# Mutations in a nanobody against a DUF4357 domain-containing protein

The target was a DUF4357 domain-containing protein from Nocardiaceae.

Target sequence: MGRKPAEDMQLLLRLGLLKPSQVLRFPQPRKGLTHKAIVESDGTLRFQNTRYHSPTGAANAAAGTSNNGWLAWRLADGRNLDALRAKARKEMKRK

Starting nanobody, numbered sequentially rather than by an antibody scheme: DVQLVESGGGSVQAGGSLRLSCAASGRIFRRYIMAWFRQAPGKEREFVVAISILGGWTSYADSVKGRFTISVDNAKDTVYLQMNSLKPEDTAVYYCAAGLFWSRSASRFAYWGLGTQVTVSS

Structure prediction before any mutation:
Amino acid sequence: MGRKPAEDMQLLLRLGLLKPSQVLRFPQPRKGLTHKAIVESDGTLRFQNTRYHSPTGAANAAAGTSNNGWLAWRLADGRNLDALRAKARKEMKRK
Amino acid sequence: DVQLVESGGGSVQAGGSLRLSCAASGRIFRRYIMAWFRQAPGKEREFVVAISILGGWTSYADSVKGRFTISVDNAKDTVYLQMNSLKPEDTAVYYCAAGLFWSRSASRFAYWGLGTQVTVSS
């Protein structure tokens, strides 16, 4: 269901692991490209004026090929969205 | 819900330091965005600093950058505000606040302490 990726992004925002207007980068170094997307407050990604309801949808649009968006999109410190999701899942299992 | 209790306020000469504490209770502390606001007489509450405990980042108002430092003790569910190089313009009631989402706007914070007075004399 398309709601599960949106729910994971919303959880990252709820736990403060992402913030509204967060810039994410998808580097393709062999092509000399770095794509940028903006995290919206509802958990969607905006890439080139289009809103995507999953990180994978945004990554596929950026690269023009099939990608795992949770691995592709990164914060400035190099962590990808999947690393943040893993931290969120660990937090939700505590207490 | 979370209850917040500030302490550590007082009077100090310009150039001095104070450390404020905000003890939280009631809910899982580390999952909130914690913030300090301040309010001088006749003015709106002003953003001072916020911290995302799980996200590990902070944002400071320009007027306090380099002088104020926020920190967290997760074992004690307590947020601290170390205030150095205090100026008379820092005189205000300081409020601890908690919210569910990152924001610098007071209207986005649901839980507030009663405040602690800081007075900086020249």

All structures and binding effects were computed, not measured, and may be mistaken.

## I33->R and G55->H

I33->R with G55->H was predicted to be highly unfavorable for binding. Binder I33 in CDR1 had grazed target G16, and binder G55 in CDR2 had lain at the edge of target G16, L17 and R79. The variant could not be placed reliably. Larger side chains may have crowded the target's G16 loop, although neither mutation could be blamed individually.

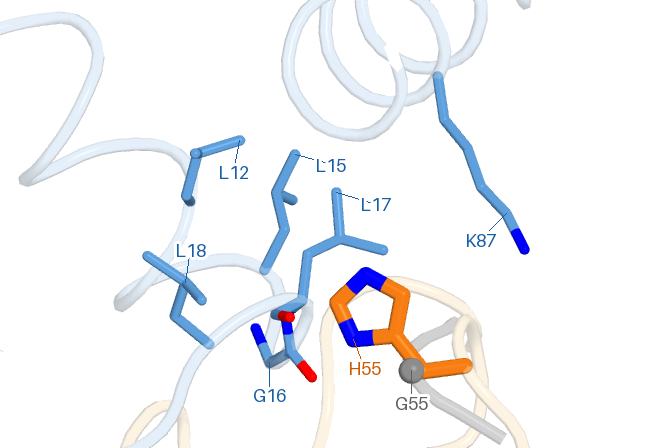
G55->H overlaid on the earlier pose near target L15, G16, L17 and K87, with the old side chain gray, the new one orange and target residues blue. The close-ups each come from a single predicted structure, whose polar contacts are dashed; the description keeps to bonds found in a majority of the models.

## L100->F

L100->F gave what was likely a better binder than the starting design. The leucine, in CDR3, had only brushed target L13 and R14, whereas the phenylalanine rested against R14. An aromatic ring offers a broad face to an arginine side chain, which may explain the gain. Binder F101 also formed a backbone hydrogen bond with target R14, and binder L54 reached target L17. This variant became the best design so far.

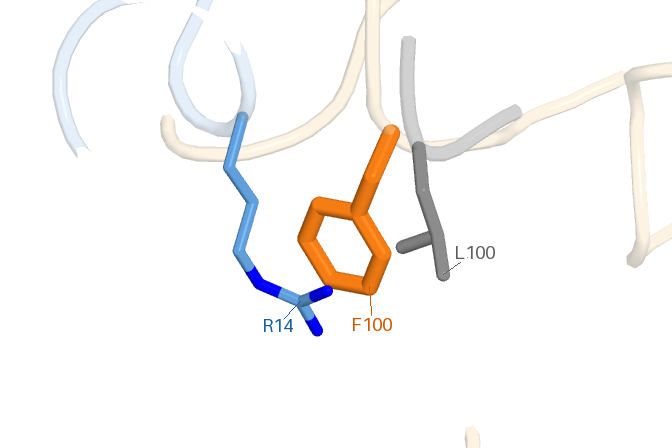
L100->F beside target R14.

## G55->V

With G55->V, binding to the target was expected to weaken sharply. The glycine had made only glancing contact with target G16, L17 and R79, and the valine variant had no dependable pose. Glycine takes little room and permits backbone angles that valine disfavors, and either property could have mattered in CDR2. G55 was retained.

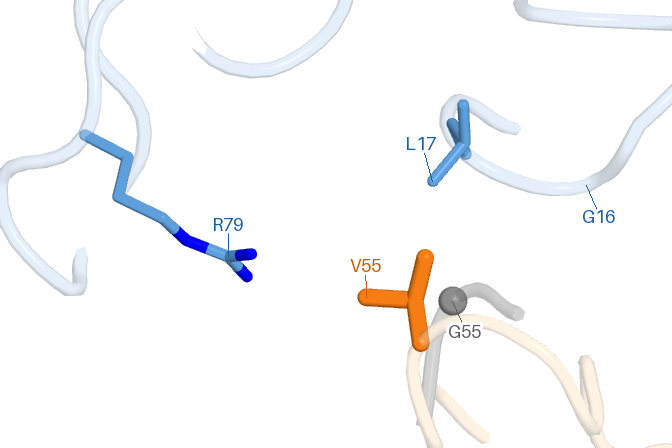
G55->V near target G16, L17 and R79.

## L54->F and F100->D

Relative to the best design so far, L54->F with F100->D greatly weakened the predicted association. Binder L54 in CDR2 had nestled against target L15, L17 and E91, its backbone hydrogen-bonded to K87, while binder F100 had covered target R14. No trustworthy pose emerged. Aspartate might in principle pair with R14, but any such attraction did not offset the combined change.

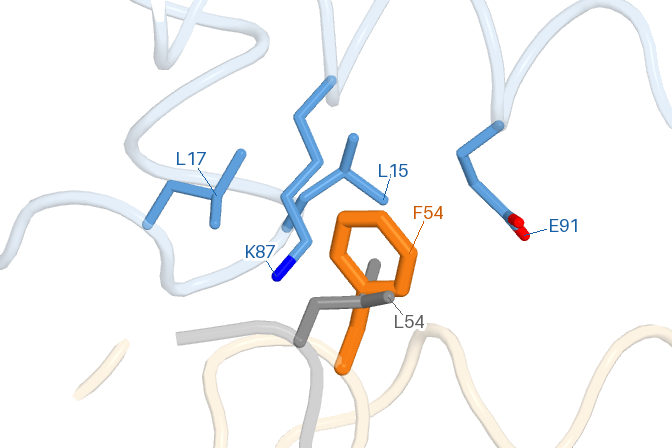
L54->F among target L15, L17, K87 and E91.

## R27->P and S52->D

R27->P with S52->D was expected to destabilize the complex severely. Binder R27 in CDR1 had made no lasting contact, while binder S52 in CDR2 had hydrogen-bonded to the backbone of target G16. The variant's placement was uncertain. Aspartate cannot ordinarily donate a hydrogen bond as serine does, and proline restricts the backbone, so either could have been responsible.

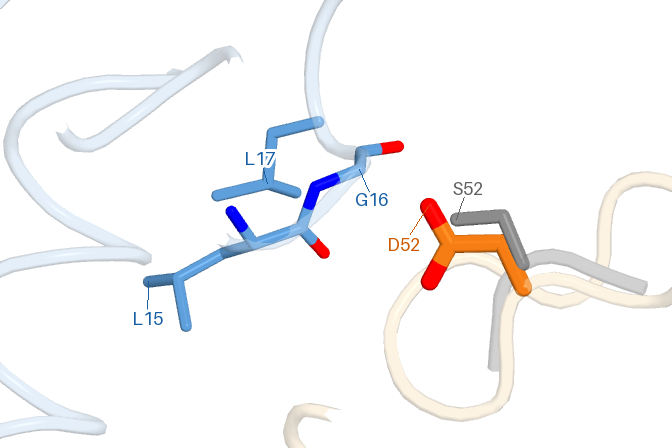
S52->D overlaid on the earlier pose beside target L15, G16 and L17.

## S52->T and F101->G

S52->T with F101->G was computed to be unfavorable. The threonine kept the hydrogen bond to target G16 and also pressed against that residue. In CDR3, glycine preserved the backbone bond to target R14 but gave up the ring's contacts with L13 and R14. Binder L54 gained contact with target K87, while binder R30 lost its packing against target E91. Removing the ring was a plausible cost, but the threonine may have contributed.

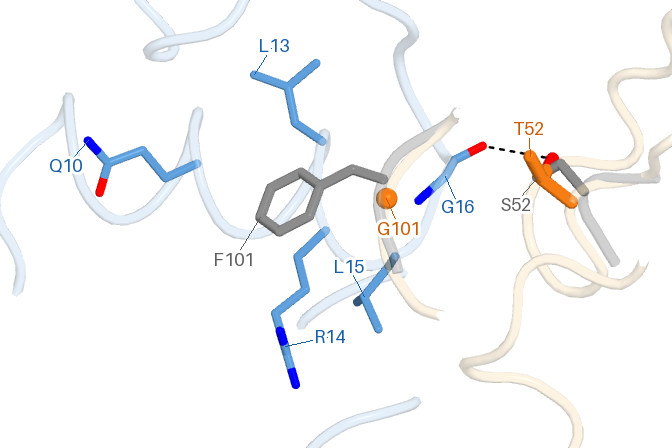
F101->G and S52->T near target Q10, L13, R14, L15 and G16.

## F29->L

F29->L likely made a poorer binder than the best design so far. Neither side chain at this CDR1 position touched the target consistently. Nevertheless, binder R31 lost contact with target L15, and binder S52 lost its hydrogen bond to target G16. The effect was presumably indirect, perhaps through the way residue 29 supported its loop.

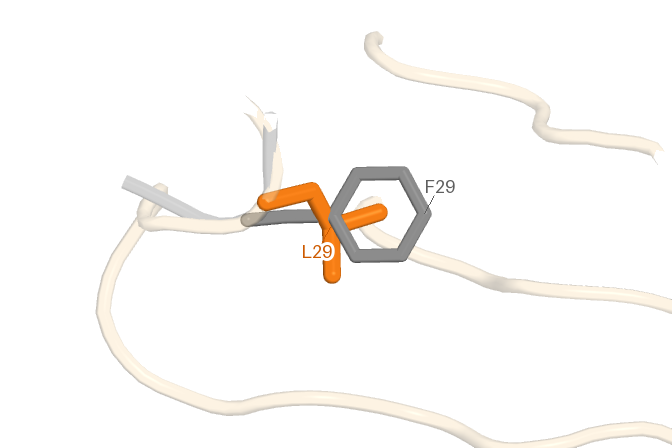
F29->L, with no target residue close enough to be drawn.

## R27->N and W57->F

When R27->N and W57->F were applied, predicted binding fell steeply. Binder position 27 still made no stable contact, and F57 in CDR2 lay along target G16, L17, L18 and K19, as the tryptophan had. The losses were elsewhere: binder R31, F100 and F101 parted from target M92, R14 and L13, respectively, although binder L54 gained target K87. Contacts at the mutated positions did not explain the decline.

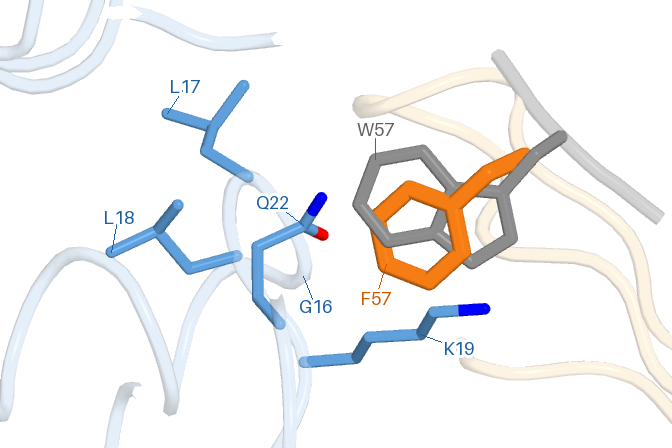
W57->F beside target G16, L17, L18, K19 and Q22.

## L54->M

Relative to the best design so far, L54->M left the modelled association essentially unaltered. Methionine kept the leucine's contacts with target L15, L17 and E91 and the backbone bond to K87, and added packing against K87. Its flexible, nonpolar side chain appeared to fit the same site without a clear advantage. The L100->F design remained the reference.

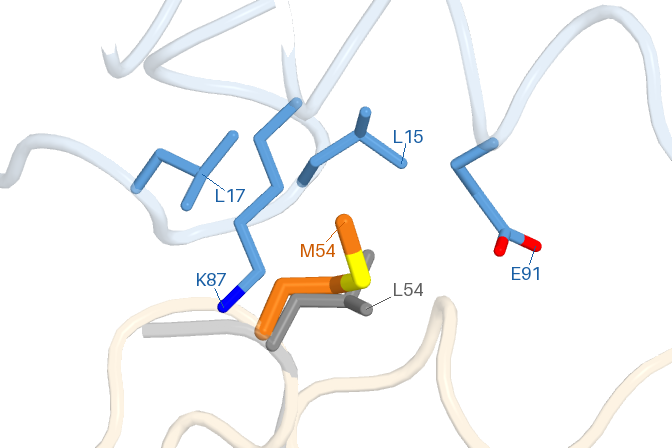
L54->M among target L15, L17, K87 and E91.

## L54->I and F101->V

L54->I with F101->V was expected to weaken the complex substantially. Binder L54 had occupied the site formed by target L15, L17 and E91, and binder F101 had lain against target L13 and R14. No credible pose was obtained. Both replacements were hydrophobic but branched next to the backbone, suggesting that shape or reach mattered at one or both positions.

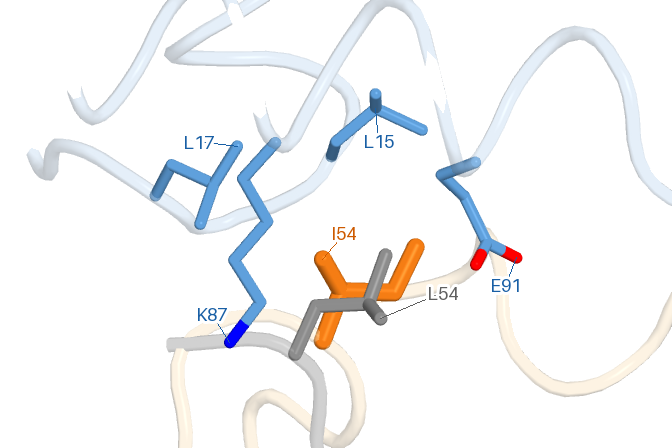
L54->I near target L15, L17, K87 and E91.

## F29->L and L54->M

F29->L together with L54->M was predicted to be favorable. Binder L29 remained out of steady contact, while M54 met target L15, K87 and E91, keeping the backbone bond to K87 but not the contact with L17. In CDR1, R27 now lay against target K95 and hydrogen-bonded to its backbone, and the backbone of R31 bonded to target R14. Binder S52 lost its bond to target G16, and binder F101 released target R14.

Separately, F29->L had been unfavorable and L54->M neutral in the predictions, so the gain belonged to the pair, perhaps through a slight reseating of the loops. Both were carried forward with F100 as the best design so far.

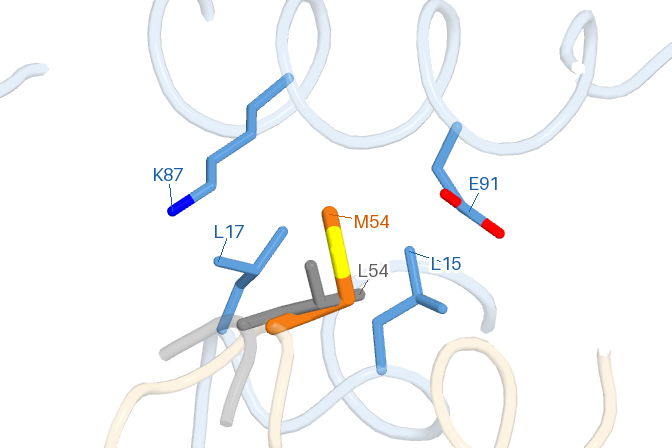
L54->M, in the variant also carrying F29->L, among target L15, L17, K87 and E91.

## M54->F

M54->F yielded what was likely a much poorer binder. The ring kept the methionine's contacts with target L15, K87 and E91 and added L17, but the backbone bond to K87 disappeared. Although binder G55 gained a backbone bond with target L15, binder R31 lost its packing against target E91, and binder I33 lost its hold on target R14 and G16. A rigid, bulky ring may have displaced the neighboring loops where leucine and methionine had fitted.

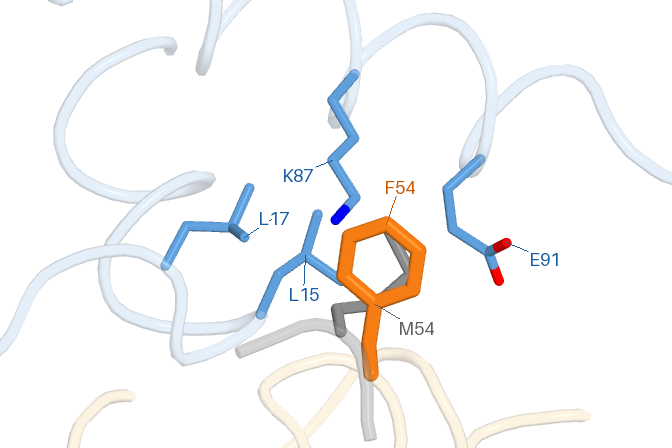
M54->F among target L15, L17, K87 and E91.

## R31->T and M54->V

With R31->T and M54->V, the interaction was expected to weaken drastically. Binder R31 had formed a salt bridge with target E91, lain against L15, E91 and M92, and hydrogen-bonded to the backbones of E91 and R94. Threonine lacks the charge and length for this role, and valine is shorter than the methionine that had reached target L15, K87 and E91. The variant had no reliable pose, and the two effects could not be separated.

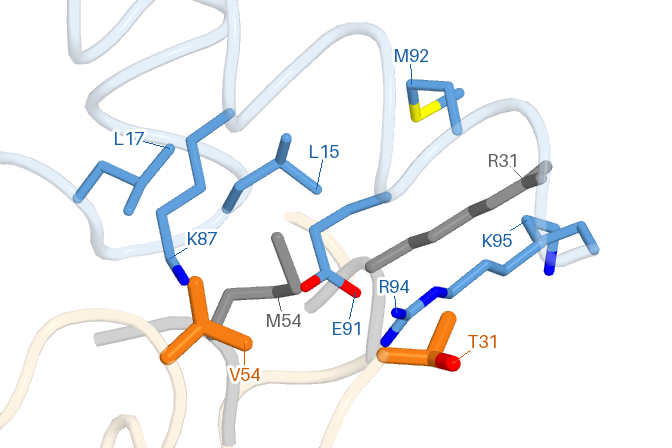
M54->V and R31->T near target L15, K87, E91, M92 and R94.

## S52->T

Relative to the best design so far, S52->T alone markedly weakened the computed association. In this background, binder S52 had hydrogen-bonded to the backbone of target L15, whereas threonine merely leaned on G16. Binder R27 lost its packing against target K95, binder Y32 that against target R14, and binder I33 its backbone bond with R14. New contacts of binder R30 with target R94 and binder M54 with target L17 did not compensate. The added methyl group may have been awkward so close to the target backbone.

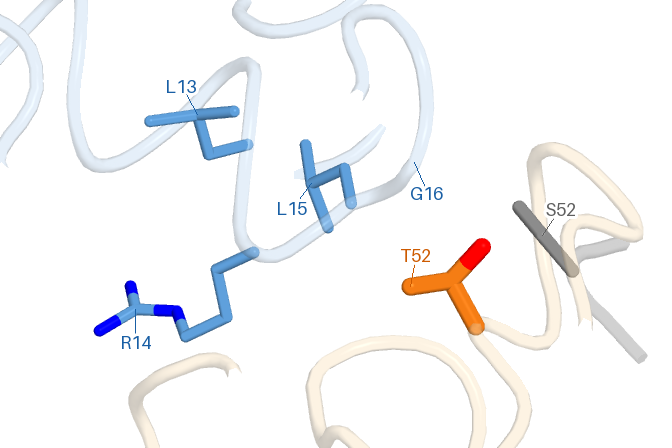
S52->T beside target L13, R14, L15 and G16.

## F101->K

F101->K was expected to weaken the complex. By this stage, binder F101 sat against target L13, P20 and S41. Lysine exchanged that packing for a hydrogen bond to the S41 backbone, and binder I33 lost its backbone bond with target R14. This largely nonpolar patch seemed better served by a ring than by a charged side chain.

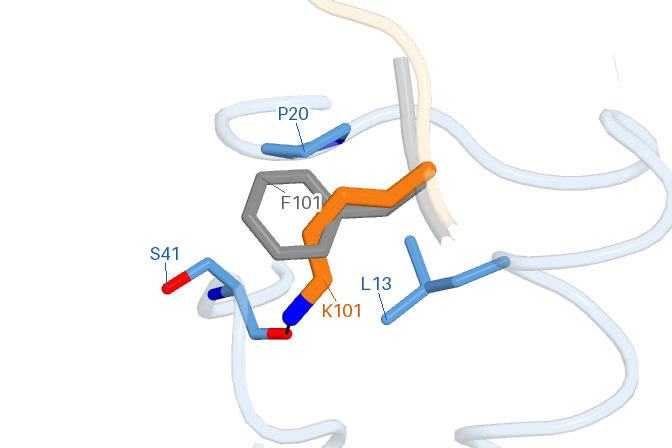
F101->K near target L13, P20 and S41.

## G99->F and F101->L

G99->F with F101->L was predicted to be strongly unfavorable. Binder G99 in CDR3 had just skimmed target R14, and binder F101 had covered target L13, P20 and S41. The variant could not be positioned with confidence. A ring at 99 may have lacked room, or leucine at 101 may have fitted the patch less well.

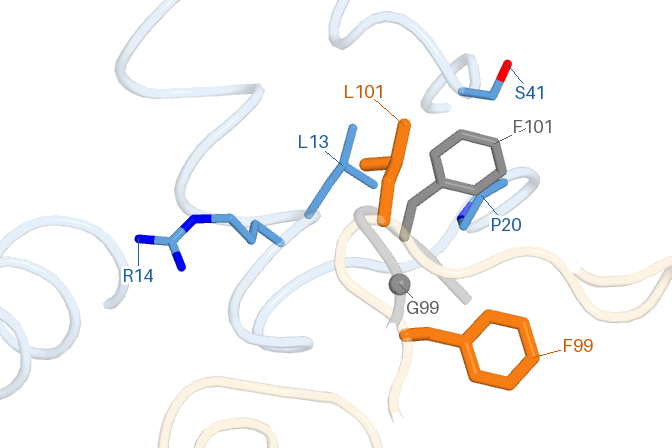
F101->L and G99->F near target L13, R14, P20 and S41.

## R27->L

R27->L likely gave a poorer binder than the best design so far. The arginine had rested on target K95 and hydrogen-bonded to its backbone, whereas leucine made no persistent contact. Binder R31, Y32 and I33 also lost interactions with target R14, although binder R30 gained target R94 and binder M54 gained target L17. In this background, the long, polar arginine may have helped tether CDR1.

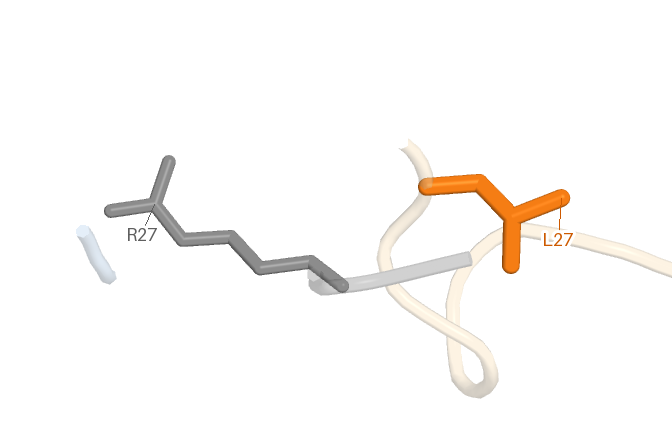
R27->L, with the old binder overlaid on the new pose and no target residue close enough to be drawn.

## The design combining F29->L, L54->M and L100->F

The best design overall carried F29->L, L54->M and L100->F. It was predicted to bind far better than the starting nanobody, with moderate confidence in the modelled interface.

Final sequence: DVQLVESGGGSVQAGGSLRLSCAASGRILRRYIMAWFRQAPGKEREFVVAISIMGGWTSYADSVKGRFTISVDNAKDTVYLQMNSLKPEDTAVYYCAAGFFWSRSASRFAYWGLGTQVTVSS

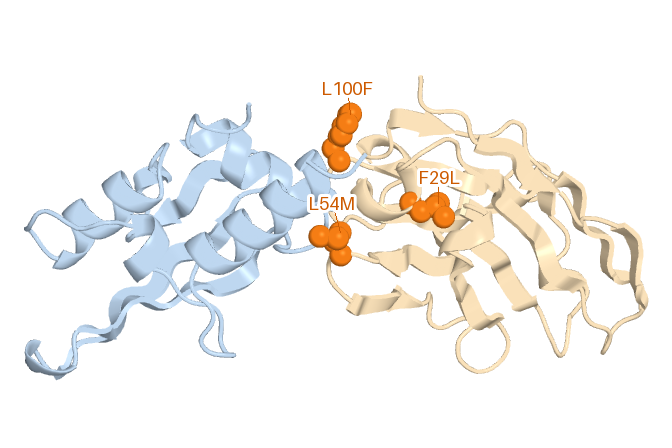
The final complex, with the target pale blue, the binder pale orange and the side chains that differ from the start as orange spheres.

The predictions favored a binder that gripped the target from L13 to P20 and around K87 to K95. In CDR1, arginines at 30 and 31 formed salt bridges with target E91, R27 reached target K95, and residues 31 to 33 engaged target R14. In CDR2, position 54 suited a flexible hydrophobic side chain against target L15, K87 and E91, with methionine an advantage only alongside L29. The small S52 and W57 hydrogen-bonded to the backbones of target L15 and G16, respectively. In CDR3, aromatic side chains were favored at 100, against target R14, and at 101, against target L13, P20 and S41, while W102 joined W57 against target K19.

The predictions argued against valine at 55, threonine at 52, phenylalanine at 54, lysine at 101, leucine at 27, and leucine at 29 without M54. Larger residues at 33 or 99, isoleucine or valine at 54, and replacement of R31 or W57 fared poorly as well, but were tested only in pairs and remained less certain liabilities.